The target was an RNA polymerase sigma factor 70 region 4 type 2 domain-containing protein from Bacteroidales bacterium CF, possibly just one domain of it: MVAEEFDLARTRELYNLINKLDKIEKALVLLYIEEKSHEEISQIIGIPRANVAVKLFRIKEKLKQMSQNQN

The starting binder was a nanobody (VHH) of 126 residues: EVQLQASGGGLVQAGGSLRLSCAASGRTSSIRTMAWFRQAPGKEREFVTAISLDFGLISYTDSVKGRFTISRDNAKNTVYLEMNSLKPEDTAVYYCATRRSPLLTGVSSLEKYDYWGQGTQVTVSS

A model of the two together, with the target as the first chain:
Amino acid sequence: MVAEEFDLARTRELYNLINKLDKIEKALVLLYIEEKSHEEISQIIGIPRANVAVKLFRIKEKLKQMSQNQN
Amino acid sequence: EVQLQASGGGLVQAGGSLRLSCAASGRTSSIRTMAWFRQAPGKEREFVTAISLDFGLISYTDSVKGRFTISRDNAKNTVYLEMNSLKPEDTAVYYCATRRSPLLTGVSSLEKYDYWGQGTQVTVSS
Repeated sequence: MVAEEFDLARTRELYNLINKLDKIEKALVLLYIEEKSHEEISQIIGIPRANVAVKLFRIKEKLKQMSQNQN
Repeated sequence: EVQLQASGGGLVQAGGSLRLSCAASGRTSSIRTMAWFRQAPGKEREFVTAISLDFGLISYTDSVKGRFTISRDNAKNTVYLEMNSLKPEDTAVYYCATRRSPLLTGVSSLEKYDYWGQGTQVTVSS
């Protein structure tokens, strides 16, 4: 039985929203999508791990609200 | 490392409703997508629905759209499947599963999921 594929339009919309973020925020969320840990992101970007965690939390909540408003 | 407990199954007449729960415990910080699959006797396990926990992306297989609703609580360790207008064809063991990807690409592929629950039986009689 073939299962249904994910809605490509919603994924494209998510990336459009990501592209509106500032340079550092975009890098953080893209690394998170690549399944990097907060520690790995901290080392790649060069900011403290606590700052990574706070920034990612705020970005994720913003994107979640935007996605939910389209239902 | 991650343990999933599915519950809420039972016997219900066609047209009825059930609400399933999947509670995650253990190393739950790695969970980024939670999904429901089902397996009827003699059939392959098939995708039902999934939710991206961080981005709020949701996918449903066509046969359940408009009848089933996936949601999560604010604690983010439990997802629910509200099943309305149940049909005998919905009879199956329902499994919850988790994966590390926060996107729903390939969401229906069984091999993309890291952890599986034991399942809960849903039986819909006519």

Numbering runs sequentially along each chain and does not follow an antibody scheme. The target site was mostly helical. It offered nonpolar and aromatic side chains (Phe6, Leu14, Leu17, Val29, Tyr32, Ile33 and Leu63), acidic ones (Asp7, Glu34 and the loop residue Glu35) and basic ones (Arg10, Lys60 and Lys64), along with the polar Thr11, Ser67 and Gln70.

All structures and binding outcomes here were computed, and none was measured in the lab. Each mutant was made from, and compared with, the best design up to that point, called the parent sequence. The starting nanobody could not be placed reliably on the target, so its contacts were unknown.

## Mutant 1: L104W

The first change replaced Leu104, in the binder's CDR3 loop, with a larger, aromatic tryptophan. In predicted binding, the advantage went to the parent sequence. The mutant had no dependable pose either, so no contacts could explain the loss.

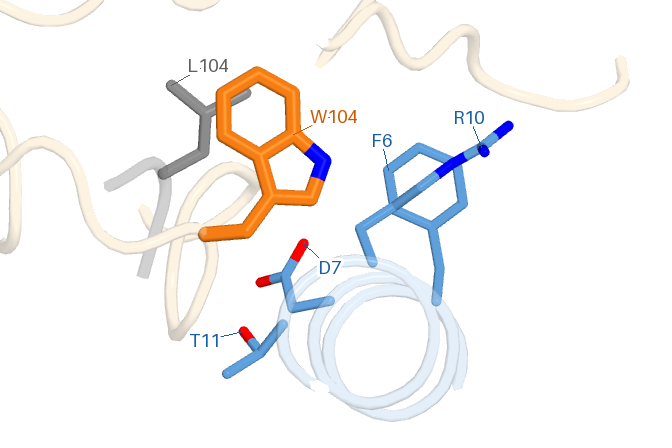
L104W near target Phe6, Asp7, Arg10 and Thr11, with the old side chain in gray, the new one in orange and target residues in blue. Throughout, dashed lines are the polar contacts of just the one model drawn; the text goes by what most predictions agree on, which may be fewer bonds.

## Mutant 2: L57I, R100Y, L104V

Leu57 in CDR2 became isoleucine, while Arg100 and Leu104 in CDR3 became tyrosine and valine. With these swapped in, the nanobody was predicted to bind about as well as the parent sequence, which was kept.

A pose did emerge. Ile57 rested against target Arg10 and Leu14, Val104 lay against target Thr11 and Leu14, and Tyr100 found no consistent partner. Plausible contacts alone did not amount to an improvement.

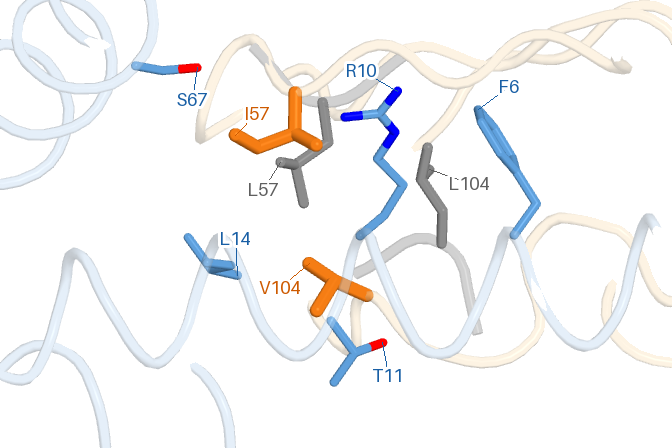
L57I and L104V with target Phe6, Arg10, Thr11, Leu14 and Ser67.

## Mutant 3: D54Y, P102K, G106D

This mutant traded Asp54 in CDR2 for tyrosine and put charged residues in place of Pro102 and Gly106 in CDR3. In the model, the changes appeared to leave the nanobody worse at binding, and they were dropped. Replacing proline and glycine can alter a loop's shape, but without a reliable complex the cause stayed unknown.

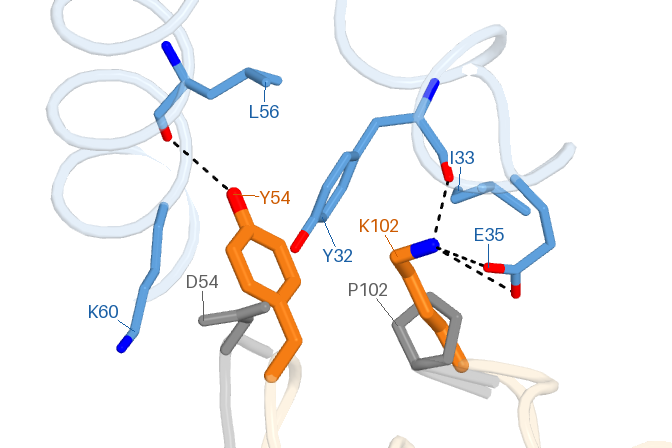
D54Y and P102K with target Tyr32, Ile33, Glu35, Leu56 and Lys60.

## Mutant 4: G106N

Here the binder's Gly106 gained the small polar side chain of asparagine. For predicted binding, G106N was roughly neutral, and the parent sequence stayed. The nanobody's placement remained too uncertain to assign Asn106 a partner.

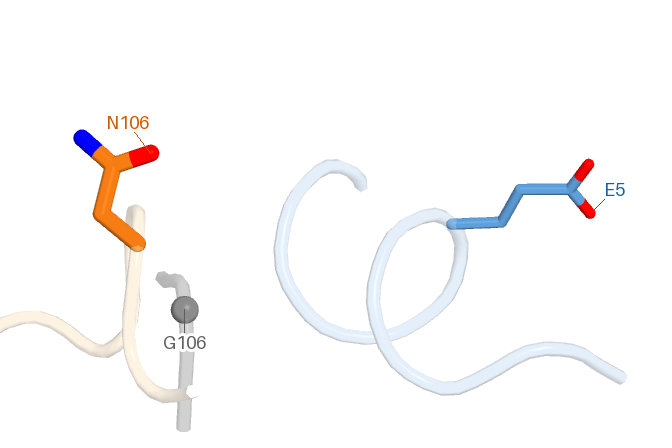
G106N with target Glu5.

## Mutant 5: R32H, L53N, V107Y

Each binding loop received a change, at Arg32 in CDR1, Leu53 in CDR2 and Val107 in CDR3. Together they weakened the predicted interaction and were set aside. No trustworthy pose emerged to show which was responsible.

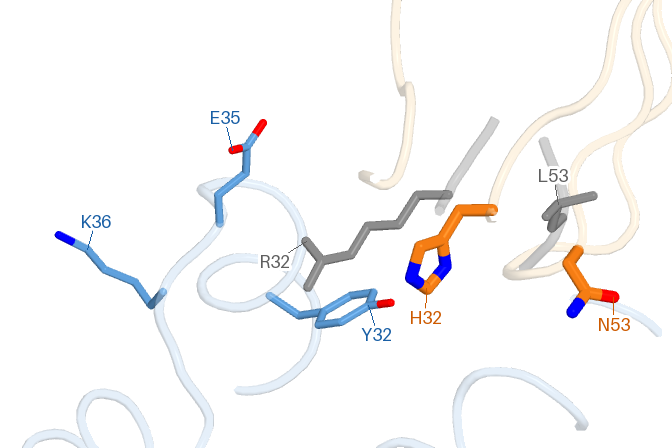
Binder changes R32H and L53N with target Tyr32, Glu35 and Lys36.

## Mutant 6: L103R, L104W, G106R

In CDR3, arginines replaced Leu103 and Gly106, and tryptophan again replaced Leu104. The combination was predicted to favor complex formation by a large margin, and it became the parent sequence.

The nanobody now had a defined pose. Arg103 formed salt bridges with target Glu34 and Glu35. Trp104 nestled among target Thr11, Leu14, Tyr15, Ile18 and Ile33, and its backbone hydrogen-bonded to that of target Phe6. Arg106 only grazed target Glu4 and Glu5.

A positive charge facing acidic residues, next to a broad ring on a nonpolar patch, plausibly anchored the loop. No single change could take the credit, though. L104W alone had lowered predicted binding, so any benefit from it apparently depended on its neighbors.

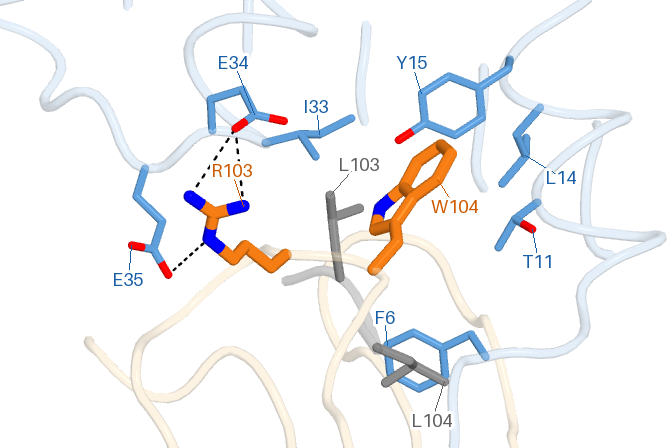
L104W and L103R, with the old binder laid onto the new pose, beside target Phe6, Thr11, Leu14, Tyr15, Ile33, Glu34 and Glu35.

## Mutant 7: D54T, S59R, R103G

In the parent sequence, Asp54 hydrogen-bonded to target Tyr32 and formed a salt bridge with target Lys60. Ser59 bonded to the backbone of target Glu5 and touched target Phe6, while Arg103 paired with target Glu34 and Glu35. With all three replaced, the predicted advantage lay heavily with the parent sequence.

The mutant had no clear pose. Losing charge pairing in both CDR2 and CDR3 was a likely reason, although a long arginine at position 59 may also have interfered.

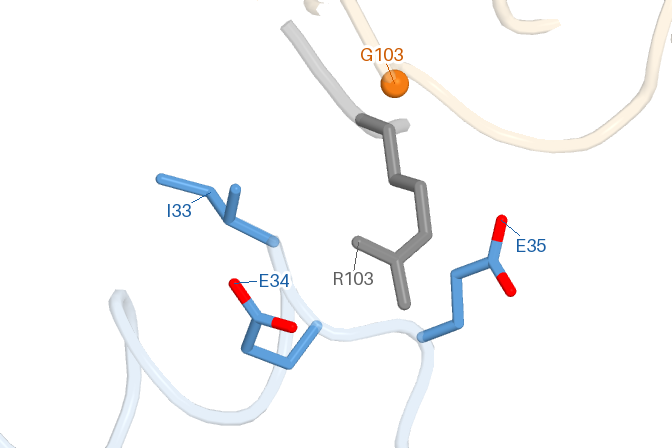
R103G, with the mutant laid onto the earlier design's pose, beside target Ile33, Glu34 and Glu35.

## Mutant 8: F55M, S59R, S101R

The binder's Phe55 sat against target Val29, Tyr32, Ile33, Lys60 and Leu63. Ser59 contacted target Glu5 and Phe6, and Ser101 hydrogen-bonded to target Glu35. With methionine and two arginines swapped in, the nanobody ended up a far weaker predicted binder, and the mutant was discarded.

It could no longer be positioned with confidence. Flexible methionine may have filled the ring's space poorly, or the arginines may have crowded spots that suited serine.

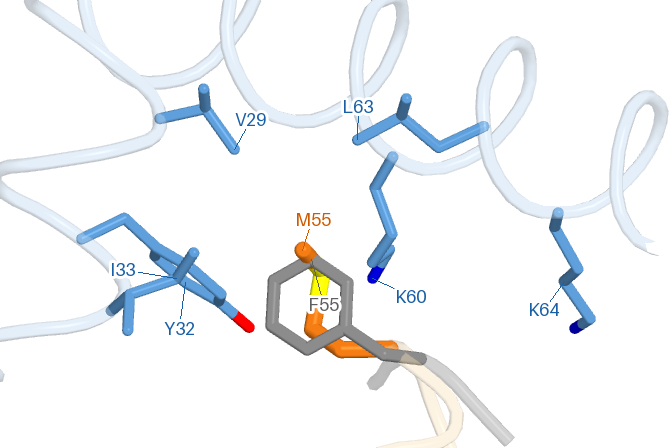
F55M with target Val29, Tyr32, Ile33, Lys60, Leu63 and Lys64.

## Mutant 9: L57W, I58F, T105R

Three binder residues grew larger. Leu57 had touched target Phe6, Arg10, Thr11 and Leu14, Ile58 had shared a backbone hydrogen bond with target Asp7, and Thr105 had leaned on target Glu5. In the model, the changes appeared to leave the nanobody much worse at binding, so none was kept.

The defined pose disappeared. Too much bulk was a reasonable guess, though it could not be traced to one position.

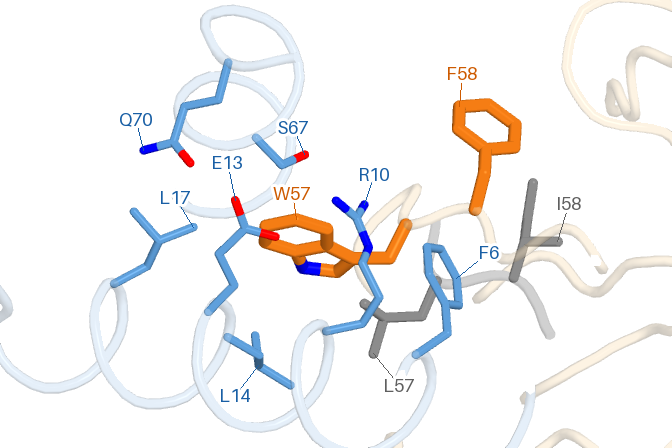
L57W and I58F with target Phe6, Arg10, Glu13, Leu14, Leu17, Ser67 and Gln70.

## Mutant 10: R99L

Arg99 in CDR3, which only brushed target Phe6, became leucine. For predicted binding, the change was severely detrimental, and arginine stayed.

The mutant lacked a reliable pose, a loss that so faint a contact did not explain. Arg99 may have supported the loop's shape or contributed through its charge.

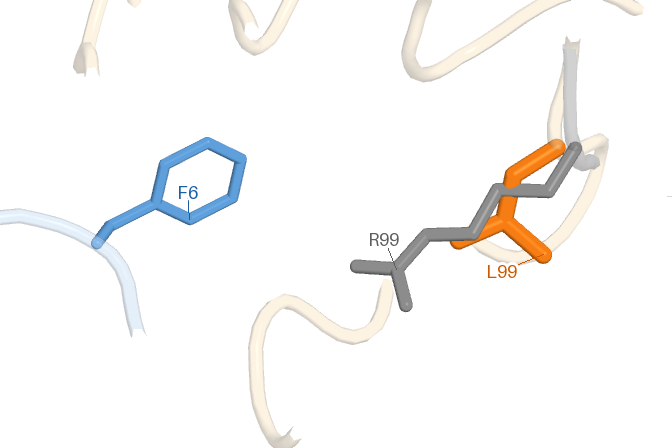
R99L, with the mutant laid onto the earlier design's pose, beside target Phe6.

## Mutant 11: V107I

The binder's Val107 lay along target Glu4, Glu5 and Phe6, with a backbone-to-backbone hydrogen bond to Glu4. Isoleucine added a single carbon. This change greatly strengthened the predicted interaction, and the mutant became the parent sequence.

The pose shifted. Ile107 pressed against target Phe6 and Arg10, and its backbone hydrogen-bonded to target Asp7. The binder's framework residue Phe47 also reached target Phe6, while Phe55 gained contact with target Leu14 and a backbone hydrogen bond to target Ser67. In exchange, Ser52 and Leu57 left target Phe6, and Phe55 left target Lys60. The gain probably reflected this wider reseating more than the extra carbon's own contacts.

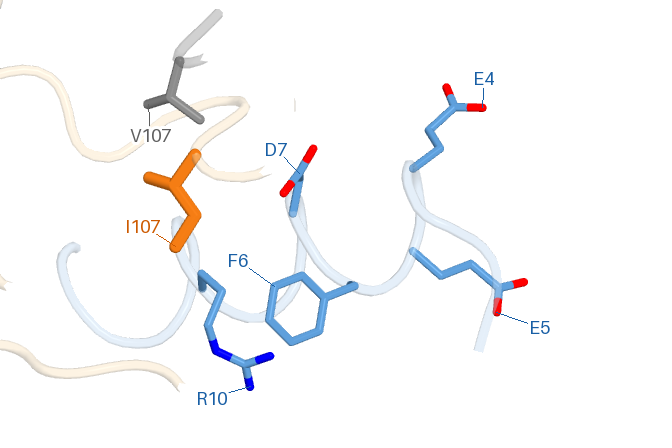
V107I with target Glu4, Glu5, Phe6, Asp7 and Arg10.

## Mutant 12: S52N, L53W, W104L

In the new parent sequence, Ser52 had no regular partner and Leu53 hardly reached target Lys64. Trp104 lay on target Arg10 and Leu14, hydrogen-bonding through its side chain to the Arg10 backbone and through its own backbone to target Thr11. Replacing all three was predicted to disfavor complex formation, and the changes were dropped.

The nanobody moved, bringing Asn52 onto target Phe6 and Leu104 onto target Phe6, Tyr15 and Ile33. Phe55 lost its contact with target Tyr32 and its bond to target Ser67. Leucine's side chain cannot donate a hydrogen bond, which may have contributed, but its effect was not isolated.

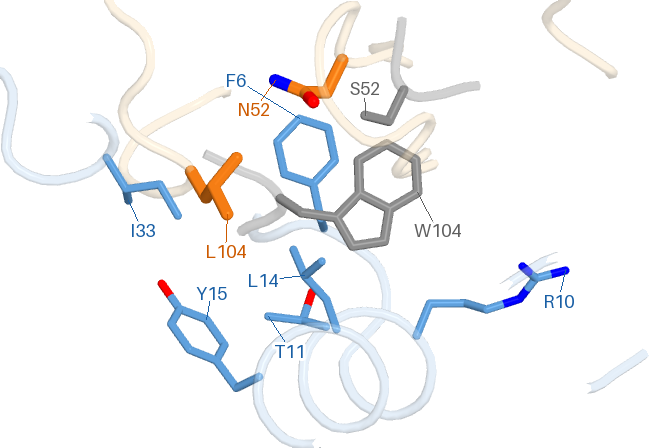
W104L and S52N with target Phe6, Arg10, Thr11, Leu14, Tyr15 and Ile33.

## Mutant 13: S101N

The binder's Ser101, hydrogen-bonded to target Glu35, became asparagine. In predicted binding, the parent sequence held a large advantage and was retained.

Asn101 made only glancing contact with target Glu35. Asparagine can also donate hydrogen bonds, so the position probably depended on the short reach and geometry of serine's hydroxyl.

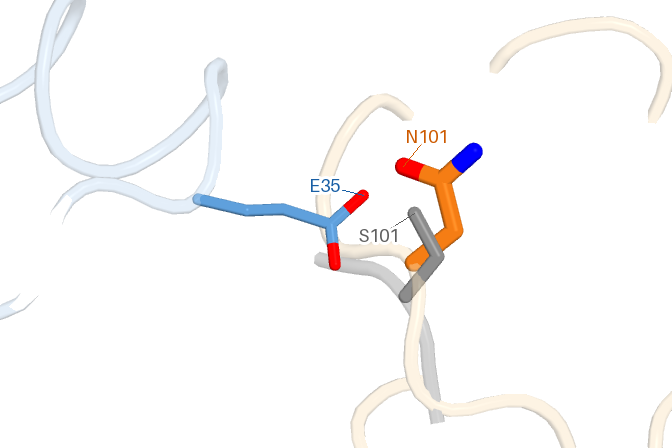
S101N with target Glu35.

## Mutant 14: L57Y

The binder's Leu57 now rested against target Leu14 and Ser67. With tyrosine swapped in, the nanobody ended up a weaker predicted binder, so leucine stayed.

Tyr57 hydrogen-bonded to target Glu13 and touched target Leu14 and Leu17, and Phe55 gained contacts with target Lys60 and Lys64. In CDR3, however, Trp104 lost its bond to target Arg10, Thr105 left target Thr11, and Ile107 lost its bond to target Asp7. Accommodating the ring seemingly cost more in CDR3 than it earned in CDR2.

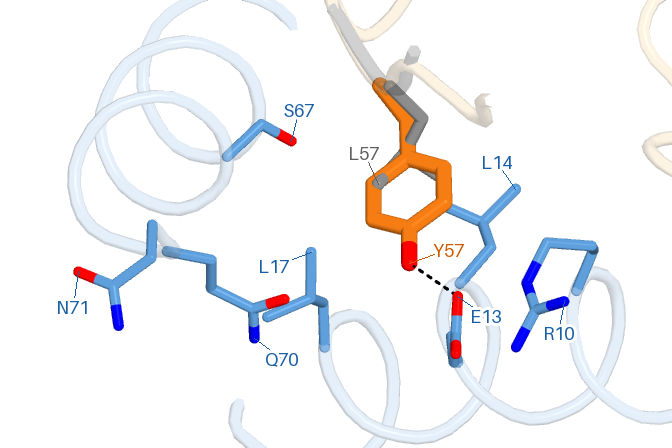
L57Y with target Arg10, Glu13, Leu14, Leu17, Ser67, Gln70 and Asn71.

## Mutant 15: W104F

The binder's Trp104, which engaged target Arg10, Thr11 and Leu14, became phenylalanine. In the model, this appeared to leave the nanobody far worse at binding, and tryptophan was kept.

In a shifted pose, Phe104 settled among target Phe6, Thr11, Leu14, Tyr15 and Ile33. Elsewhere, Phe47 left target Phe6, Ser59 left target Arg10, and Phe55 lost its bond to target Ser67. An aromatic ring alone was evidently insufficient. Tryptophan's size and its ring NH, bonded to the target backbone, probably helped hold the parent sequence's pose.

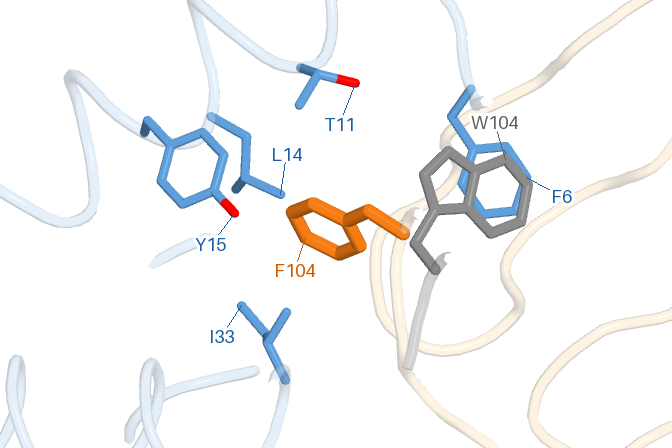
W104F, with the old binder laid onto the new pose, beside target Phe6, Thr11, Leu14, Tyr15 and Ile33.

## Mutant 16: D54Y, L57T, W104Q

These changes replaced Asp54, the partner of target Tyr32 and Lys60, along with Leu57 and Trp104, which both touched target Leu14. For predicted binding, the set was highly detrimental, and it was not carried forward.

No convincing pose remained. Removing a salt bridge while making two nonpolar contacts more polar was a likely cause, though the effects could not be separated.

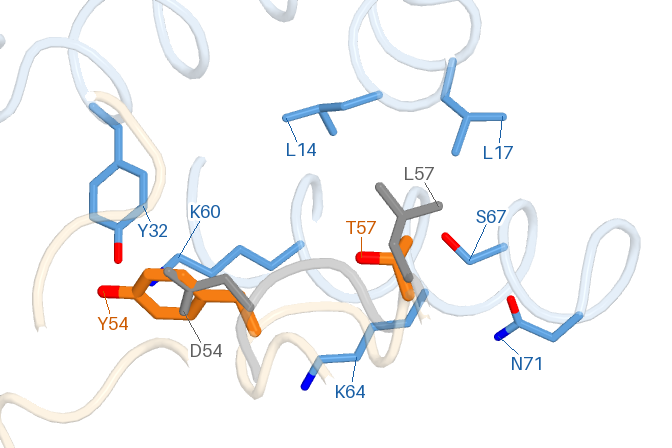
D54Y and L57T, with the mutant laid onto the earlier design's pose, beside target Leu14, Leu17, Tyr32, Lys60, Lys64, Ser67 and Asn71.

## The final design and what the target wants

The best design was mutant 11, carrying L103R, L104W, G106R and V107I. It had a confidently modelled interface and was predicted to bind far better than the starting nanobody.

Its sequence was: EVQLQASGGGLVQAGGSLRLSCAASGRTSSIRTMAWFRQAPGKEREFVTAISLDFGLISYTDSVKGRFTISRDNAKNTVYLEMNSLKPEDTAVYYCATRRSPRWTRISSLEKYDYWGQGTQVTVSS

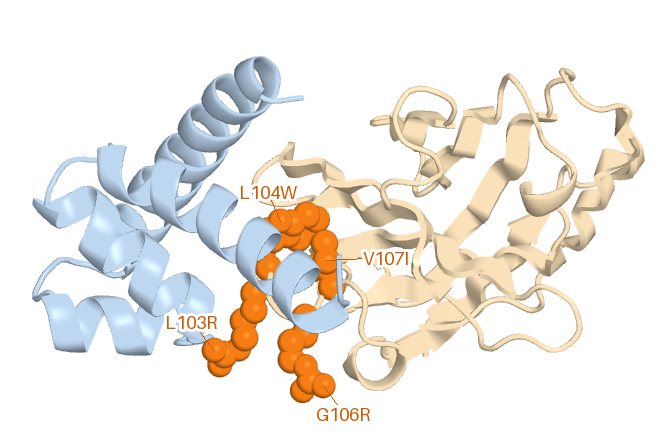
The whole final complex, with the target in pale blue, the binder in pale orange and side chains that differ from the start as orange spheres.

The predictions favored a binder that covered the target's nonpolar surface with closely fitted side chains. In CDR3, that meant tryptophan at 104, on target Arg10 and Leu14, and isoleucine at 107, joining Phe47 and Ser108 around target Phe6. In CDR2, it meant an aromatic Phe55 against target Leu14, Val29, Tyr32, Ile33 and Leu63, with a medium-sized leucine at 57.

They also favored matched polar partners: a small Ser101 and a positive Arg103 for target Glu35, an acidic Asp54 for target Tyr32 and Lys60, and hydrogen bonds from Ser108 and the Ile107 backbone to target Asp7. Single changes supported the choices at binder positions 57, 101, 104 and 107, while the case for 54, 55 and 103 rested on contacts and combined changes.

The predictions argued against large rings at 57, longer side chains at 101 and smaller ones at 104 once the surrounding loop was in place. They also favored keeping Arg99 despite its minimal contact, and avoiding new local contacts that came at the expense of the rest of the interface.